# Side-chain substitutions in a nanobody directed at a CI repressor domain protein

The target was a bacteriophage CI repressor N-terminal domain-containing protein from Desulfovibrionaceae. Its site spanned helices and loops, mixing charged side chains with aromatic ones. The binder was a 122-residue nanobody.

Target sequence: MCQFNFPEAYARIQEATGCRTQTELAAYLGIRQSSISDAKRRGSIPADWLLILLRRKGFNPDWLISGQGARFLIPCGCAANASADSSQHA

Starting binder sequence: QVQLQESGGGLVQAGGSLRLSCAVSGSFSSILFTDWYRQAPGKQRELVASLARTGRTRYADSVKGRFTITRDNAKNTVYLQMNSLKPEDTAVYYCHAVVDLPSGNGPLYHYWGQGTQVTVSS

This is the structural model for those sequences.
Amino acid sequence: MCQFNFPEAYARIQEATGCRTQTELAAYLGIRQSSISDAKRRGSIPADWLLILLRRKGFNPDWLISGQGARFLIPCGCAANASADSSQHA
Amino acid sequence: QVQLQESGGGLVQAGGSLRLSCAVSGSFSSILFTDWYRQAPGKQRELVASLARTGRTRYADSVKGRFTITRDNAKNTVYLQMNSLKPEDTAVYYCHAVVDLPSGNGPLYHYWGQGTQVTVSS
């Protein structure tokens, strides 16, 4: 079981979404603001948030939770230019 | 579109300092992260420093306390101040930007500069 630091994980989610407030984050994730409050009270990050950020933005769930490793998930079978990041856009 | 141009690389003796610049053209306010990466010959490209739109900075353990990433919004430029340089810091340094659409809908876009060589001699 990894050491989990909820304030740091939440901060990385704010960085990943660019959201500064609970209202902005709830709108971004498509959930009720009360769900943000519940997660903060429990000190845990719901798996659904991680899946949304992975599917929509490509963020590595392990990085969001732990701060370790690559910020972006590199798809299986693709050559990586660096262990930390993904491809460029034209 | 965002374009990145690095400058400020060169040859410096160990213990010296350099300041890298990354000039950003395009919409600066839509950038979520501006980062510096480096790649030495035969090694994988690694994250050196990151500056989030929120202002939070992050550094690789190998450069903490020696390197500082900053931003000058008036000049649309991000800097990497590199102090106490070591031969191990020799690499091509790349500026990297991660951009979200203004609406927040859709994927993130990643932009890379051409790179600038830093060579630290003993």
């Amino acid at each position: 079981m990894c050491q989990f630091n909820f304030p740091e994980a939440y901060a990385r989610i704010q960085e990943a979404t660019g959201c500064r407030t609970q209202t902005e984050l709830a709108a971004y994730l498509g959930i009720r603001q009360s769900s943000i409050s519940d997660a903060k009270r429990r000190g845990s990050i719901p798996a659904d948030w991680l899946l949304i950020l992975l599917r929509r933005k490509g963020f590595n769930p392990d990085w969001l939770i732990s701060g370790q490793g690559a910020r972006f998930l590199i798809p299986c079978g693709c050559a990586a230019n660096a262990s930390a990041d993904s491809s460029q856009h034209a | 579109q965002v374009q990145l141009q690095e400058s400020g690389g060169g040859l410096v003796q160990a213990g010296g300092s350099l300041r890298l610049s990354c000039a950003v053209s395009g919409s600066f306010s839509s950038i979520l992260f501006t980062d510096w990466y480096r790649q030495a010959p035969g090694k994988q490209r690694e994250l050196v420093a990151s500056l989030a739109r929120t202002g939070r900075t992050r550094y690789a353990d190998s450069v903490k306390g020696r390197f500082t990433i900053t931003r000058d919004n008036a000049k649309n430029t991000v800097y990497l101040q590199m102090n106490s340089l070591k031969p191990e810091d020799t690499a091509v340094y790349y500026c990297h930007a991660v951009v979200d659409l203004p609406s927040g809908n859709g994927p993130l876009y990643h932009y890379w500069g051409q790179g600038t060589q830093v060579t630290v001699s003993s």

All structures and binding outcomes were computed, and none was measured. Numbering runs sequentially along each chain rather than following an antibody scheme. Substituted residues always belong to the binder, and the residues they touch to the target.

Initially, the binder's CDR1 met target Glu15, Phe59 and Arg71. CDR2 gathered around Glu15, while CDR3 lay against Lys57, Phe59 and Phe72. Each variant was built on, and compared with, the best design so far, here called the working design.

## 1. Position 101

This variant had aspartate in place of Leu101, a CDR3 residue without a steady target contact. Once aspartate was in the sequence, predicted affinity was higher, and the variant became the working design.

Asp101 only grazed target Lys57, but the pose shifted and binder Arg53 came to rest on target Gly18. A carboxylate near the lysine may have been more useful than an idle hydrophobic side chain.

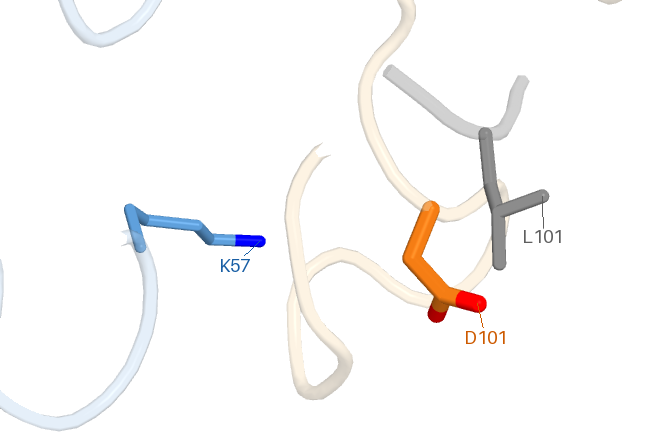
Aspartate in place of Leu101 near target Lys57, with the old side chain gray, the new one orange and the target blue. Each close-up shows one of several predicted models, with close polar atoms joined by dashes; the text follows the consensus of the predictions, so the two can differ.

## 2. Positions 33, 58 and 100

Serine was placed at Phe33, lysine at Arg58 and glutamate at Asp100. Phe33 had packed against target Glu15, Ala16, Phe59 and Arg71. Arg58, in CDR2, had paired with Glu15 while lying against the like-charged Arg12. Asp100, in CDR3, had formed a salt bridge with Lys57 and both packed against and hydrogen-bonded to Tyr28.

When it came to this combination, predicted binding got far worse. No reliable pose emerged, so the loss could not be traced to one substitution.

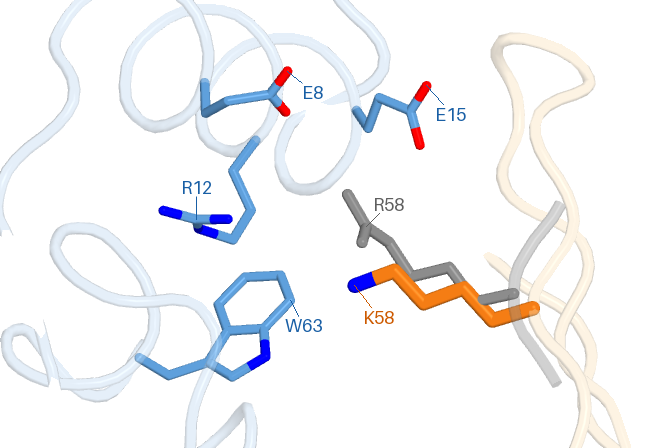
Lysine in place of Arg58, with target Glu8, Arg12, Glu15 and Trp63.

## 3. Positions 53, 56 and 104

This variant carried tyrosine in place of Arg53, alanine in place of Arg56 and aspartate in place of Gly104. In CDR2, Arg53 had hydrogen-bonded to target Gly18 and Arg20, while Arg56 had paired with Glu8 and packed on Glu15. The backbone of Gly104, in CDR3, had bonded to Lys57.

The variant was flagged as probably much looser than the working design. It could not be placed confidently on the target. Removing both arginines beside acidic target residues was a plausible, unisolated cause.

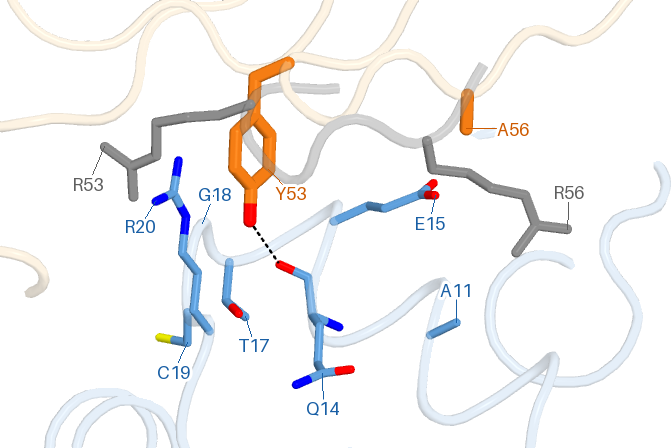
Tyrosine in place of Arg53 and alanine in place of Arg56, with target Gln14, Glu15, Gly18 and Arg20.

## 4. Positions 50, 98 and 100

Glutamine replaced Ser50, leucine replaced Val98 and phenylalanine replaced Asp100. Ser50, in CDR2, had hydrogen-bonded to target Arg71. Val98, in CDR3, had rested on Phe72, and Asp100 had held Tyr28 and Lys57.

Owing to these substitutions together, the modelled complex weakened greatly. Its geometry was uncertain, although phenylalanine could not have preserved the salt bridge to Lys57.

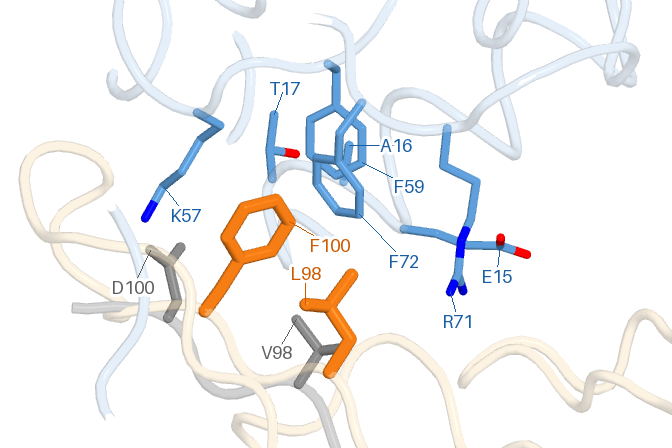
Phenylalanine in place of Asp100 and leucine in place of Val98, with target Lys57, Phe59, Arg71 and Phe72.

## 5. Position 33

Leucine was tested in place of Phe33, the CDR1 ring lying on target Glu15, Ala16, Phe59 and Arg71. Predicted affinity stayed about the same, and the working design was retained.

Leu33 only brushed Glu15, Arg71 and Phe72. The pose moved, and binder Arg53 and Arg56 lost their packing on target Gly18 and Glu15, respectively. The contacts did not explain why this cost so little.

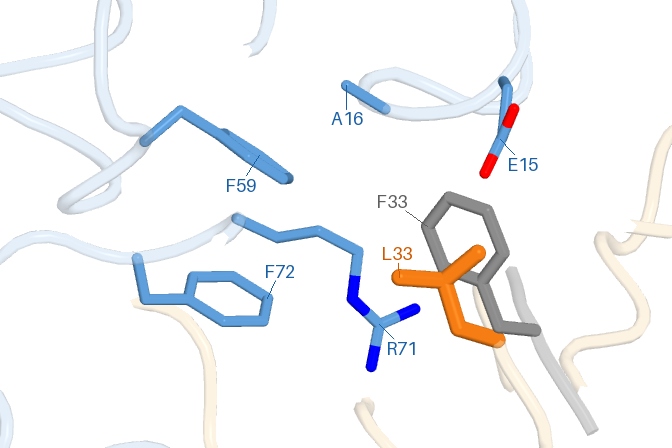
Leucine in place of Phe33, with target Glu15, Ala16, Phe59, Arg71 and Phe72.

## 6. Position 108

Proline was introduced in place of Leu108, which had packed from CDR3 against target Lys57, Phe59 and Phe72. Set against the working design, the variant was predicted to bind far less well.

Pro108 kept Lys57 and Phe72 but missed Phe59, and binder Asp100 lost its hydrogen bond to target Tyr28. Proline's short reach and constrained backbone probably both underfilled the hydrophobic patch and disturbed the loop.

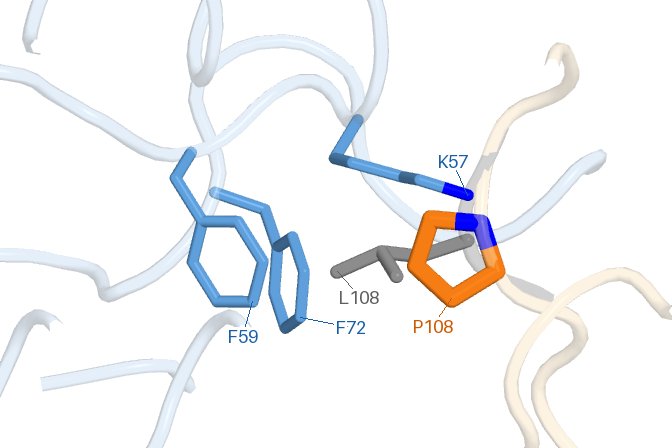
Proline in place of Leu108, with target Lys57, Phe59 and Phe72.

## 7. Positions 33 and 35

Glutamine stood in place of both Phe33 and Asp35. These CDR1 residues had converged on target Arg71, Asp35 through a salt bridge and Phe33 through packing that extended to Glu15, Ala16 and Phe59.

With both glutamines in the sequence, expected affinity was much lower, and no dependable pose was found. A neutral, polar amide presumably made a poor stand-in for the ring, the charge or both.

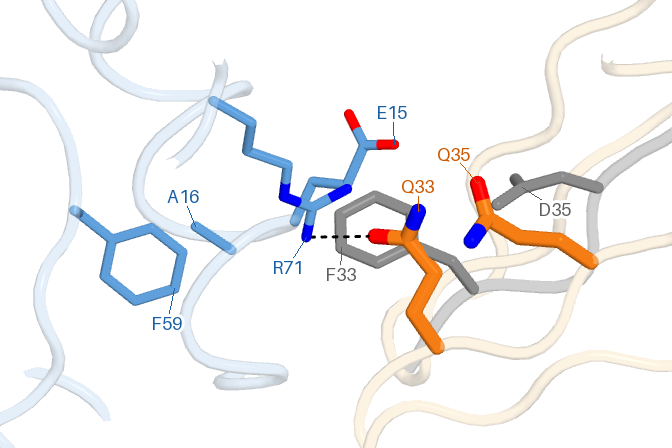
Glutamine in place of Phe33 and Asp35, with target Glu15, Ala16, Phe59 and Arg71.

## 8. Positions 35, 98 and 108

This variant had tryptophan in place of both Asp35 and Val98, and tyrosine in place of Leu108. Asp35 had paired with target Arg71, Val98 had touched Phe72, and Leu108 had covered Lys57, Phe59 and Phe72.

For this set, predicted binding got far worse, and the binder's placement was unresolved. The large rings may have crowded the interface, and the charge facing Arg71 was also gone.

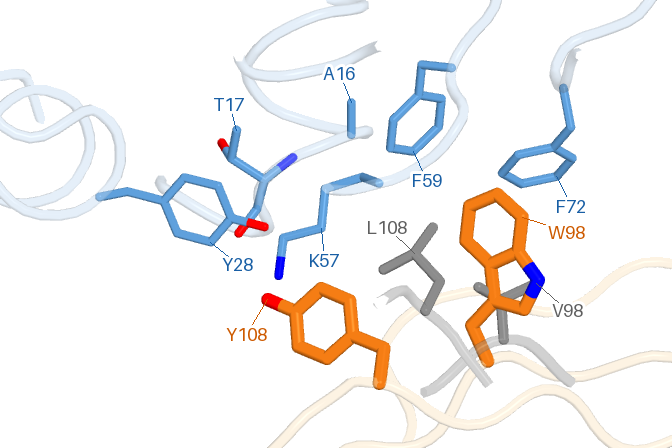
Tyrosine in place of Leu108 and tryptophan in place of Val98, overlaid on the working design's pose, with target Tyr28, Lys57, Phe59 and Phe72.

## 9. Positions 32, 101 and 105

Glutamine replaced Leu32, leucine returned in place of Asp101, and tyrosine replaced Asn105. All had been marginal contacts: Leu32, in CDR1, with target Glu15 through Gly18, Asp101 with Lys57, and Asn105, in CDR3, with Arg56 and Lys57.

The variant was flagged as probably looser than the working design. Gln32 gained a hydrogen bond to the Thr17 backbone, but Leu101 made no steady contact and Tyr105 only skimmed Lys57. Binder Arg56 also lost its salt bridge to target Glu8. Reversing the earlier gain at position 101 probably contributed.

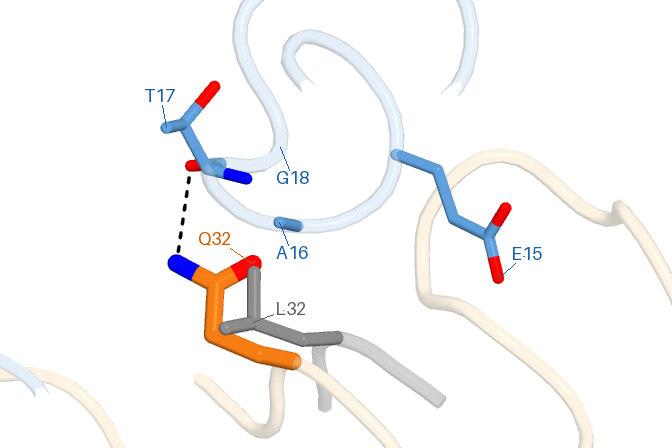
Glutamine in place of Leu32, with target Glu15, Ala16, Thr17 and Gly18.

## 10. Position 100

Glutamate alone was tried in place of Asp100, the partner of target Tyr28 and Lys57. Owing to this substitution, the modelled complex weakened.

Glu100 preserved the salt bridge but neither packed against nor bonded to Tyr28, and binder Arg53 lost its hold on target Gly18. Charge alone appeared insufficient, since the shorter aspartate had served both target residues at once.

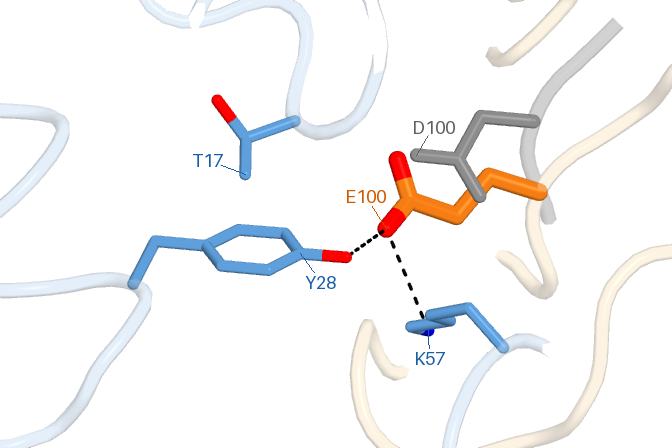
Glutamate in place of Asp100, with target Thr17, Tyr28 and Lys57.

## 11. Positions 50 and 105

This variant combined tryptophan in place of Ser50 with glutamine in place of Asn105. Ser50 had hydrogen-bonded to target Arg71, while Asn105 had scarcely reached target Arg56 and Lys57. Predicted affinity went up, and the variant became the working design.

Trp50 packed against Trp63 and Arg71, and Gln105 hydrogen-bonded to target Arg56 and the backbone of Ala27 and Tyr28. As the pose shifted, binder Phe33 traded target Glu15 for Phe72, and binder Arg56 and Arg58 lost their salt bridges to target Glu8 and Glu15. The broad indole and longer amide apparently outweighed those losses, although their contributions were not separated.

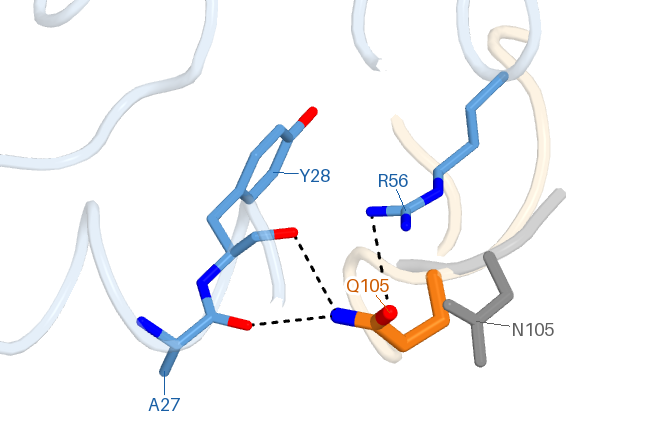
Glutamine in place of Asn105, with target Ala27, Tyr28 and Arg56.

## 12. Positions 33 and 98

Isoleucine was introduced in place of Phe33 and serine in place of Val98. Both had packed on target Phe72, and Phe33 also on Phe59 and Arg71. Compared with the working design, predicted binding was markedly inferior.

In the altered pose, Ile33 merely grazed Glu15, Ala16 and Arg71, Ser98 scarcely met Phe72, and binder Thr54 stopped packing on target Glu15. Thinning the cover over Phe72 from both positions was a likely cause.

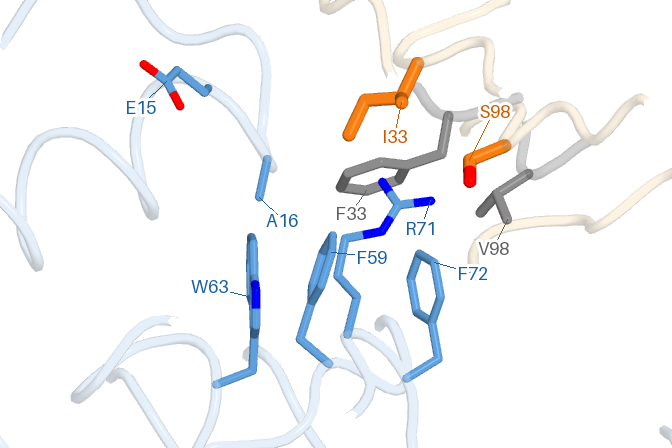
Isoleucine in place of Phe33 and serine in place of Val98, with target Phe59, Arg71 and Phe72.

## 13. Position 107

Leucine was tested in place of Pro107, a CDR3 residue in faint contact with target Arg56 and Lys57. Once leucine was present, predicted affinity was lower.

The pose shifted, but Leu107 made the same faint contacts, which left the loss unexplained. Proline may have helped by stiffening the loop.

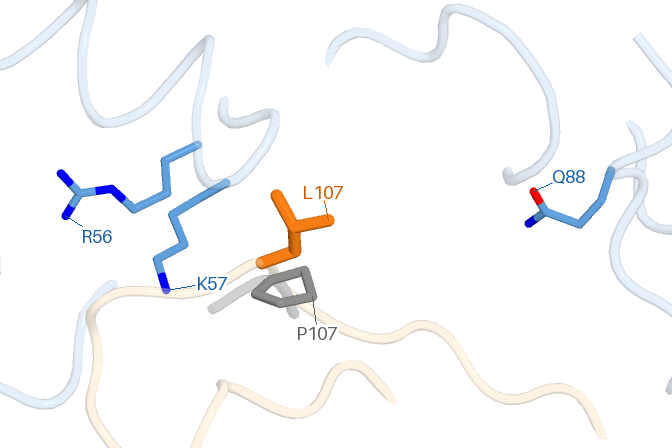
Leucine in place of Pro107, with target Arg56, Lys57 and Gln88.

## 14. Positions 54, 58 and 104

This variant had lysine in place of Thr54, asparagine in place of Arg58 and aspartate in place of Gly104. Thr54, in CDR2, had packed against and hydrogen-bonded to target Glu15. Arg58 no longer had a steady partner, and the Gly104 backbone had bonded to Lys57.

With this combination, predicted binding got better, and all three substitutions entered the working design. The pose shifted, Lys54 lightly touched the stretch from Gln14 to Arg20, and Asn58 remained unengaged. Asp104 kept the backbone bond and added packing on Tyr28. That contact may have helped, but it was not isolated, and the same aspartate had appeared in the much weaker prediction for variant 3.

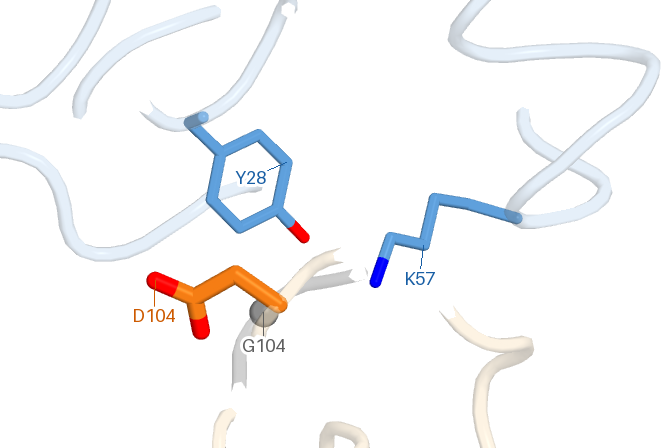
Aspartate in place of Gly104, with target Tyr28 and Lys57.

## 15. Positions 33 and 35

Isoleucine stood in place of both Phe33 and Asp35. The ring had packed on target Ala16, Phe59, Arg71 and Phe72, and the aspartate had paired with Arg71.

The variant was flagged as probably far looser than the working design, and it yielded no trustworthy pose. Hydrophobic side chains evidently served no better than the earlier glutamines, perhaps because neither offered Arg71 a countercharge.

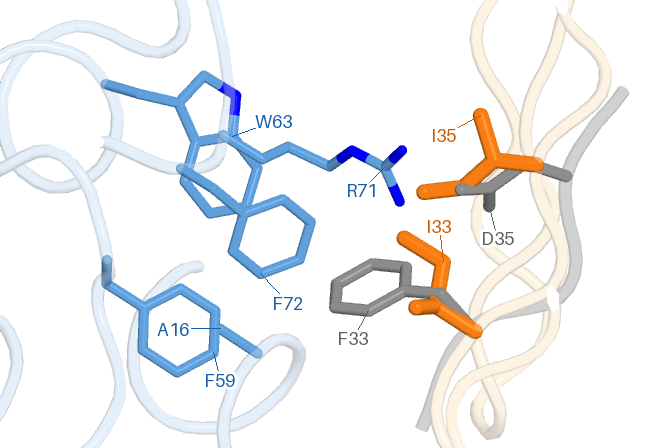
Isoleucine in place of Phe33 and Asp35, overlaid on the working design's pose, with target Ala16, Phe59, Arg71 and Phe72.

## 16. Positions 52, 55 and 104

Proline replaced Ala52, tryptophan replaced Gly55 and phenylalanine replaced Asp104. In CDR2, Ala52 had packed on target Glu15 and Gly55 had just reached it. Asp104 had engaged Tyr28 and Lys57.

Owing to the combined substitutions, the modelled complex weakened. Trp55 packed on Gln14 and Glu15, and Phe104 retained the aspartate's contacts. However, Pro52 only brushed Glu15, and binder Trp50 lost target Trp63. Rearrangement of CDR2 or removal of the charge near Lys57 could have been responsible.

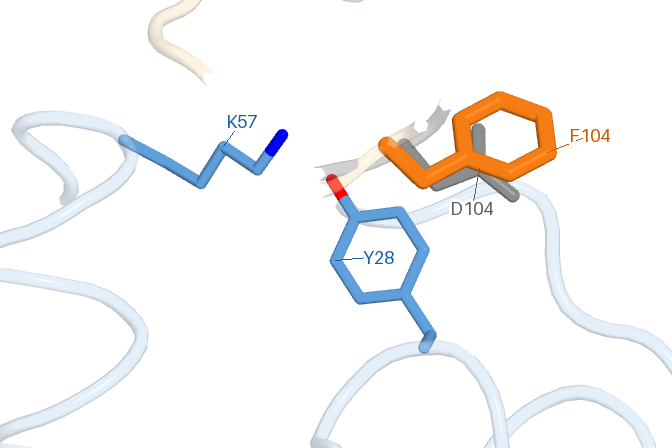
Phenylalanine in place of Asp104, with target Tyr28 and Lys57.

## The resulting design and the preferences of the site

Variant 14 was the best overall, carrying Trp50, Lys54, Asn58, Asp101, Asp104 and Gln105. Its interface was modelled with confidence, and its predicted binding was far better than that of the starting design.

Final binder sequence: QVQLQESGGGLVQAGGSLRLSCAVSGSFSSILFTDWYRQAPGKQRELVAWLARKGRTNYADSVKGRFTITRDNAKNTVYLQMNSLKPEDTAVYYCHAVVDDPSDQGPLYHYWGQGTQVTVSS

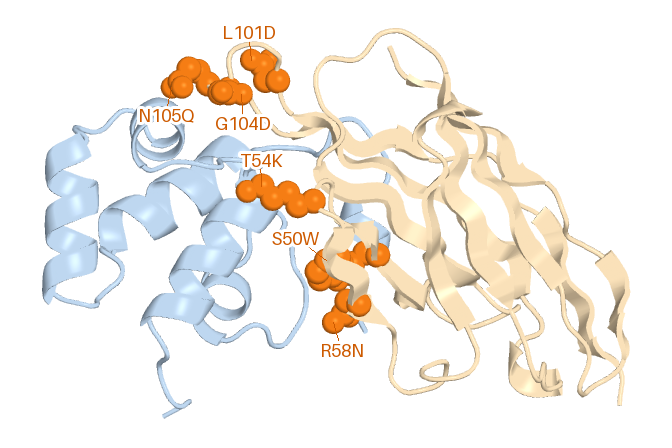
The whole final complex, with the target pale blue, the binder pale orange and side chains differing from the start as orange spheres.

The predictions favored nonpolar cover over target Phe59 and Phe72, supplied by binder Phe33, Val98 and Leu108, with His110 also against Phe72. Leucine was tolerated at position 33 when tried in an earlier pose. At target Arg71, they favored a carboxylate at binder position 35, accompanied in the best design by Trp50 reaching to target Trp63.

Around target Tyr28, Arg56 and Lys57, they favored an acidic, hydrogen-bonding CDR3. This meant aspartate specifically at position 100, aspartate at 101 and proline at 107, with the backbone at 104 and 106 bonded to Lys57. Asp104 and Gln105 fitted this pattern, although each was supported only in combination.

The predictions disfavored proline at position 108, a longer acid at 100 and leucine at 107. They also disfavored every combination that removed Asp35 or replaced Val98, whether with something larger or more polar. The starting salt bridges from CDR2 to target Glu8 and Glu15, by contrast, appeared dispensable once Trp50 and Gln105 were present.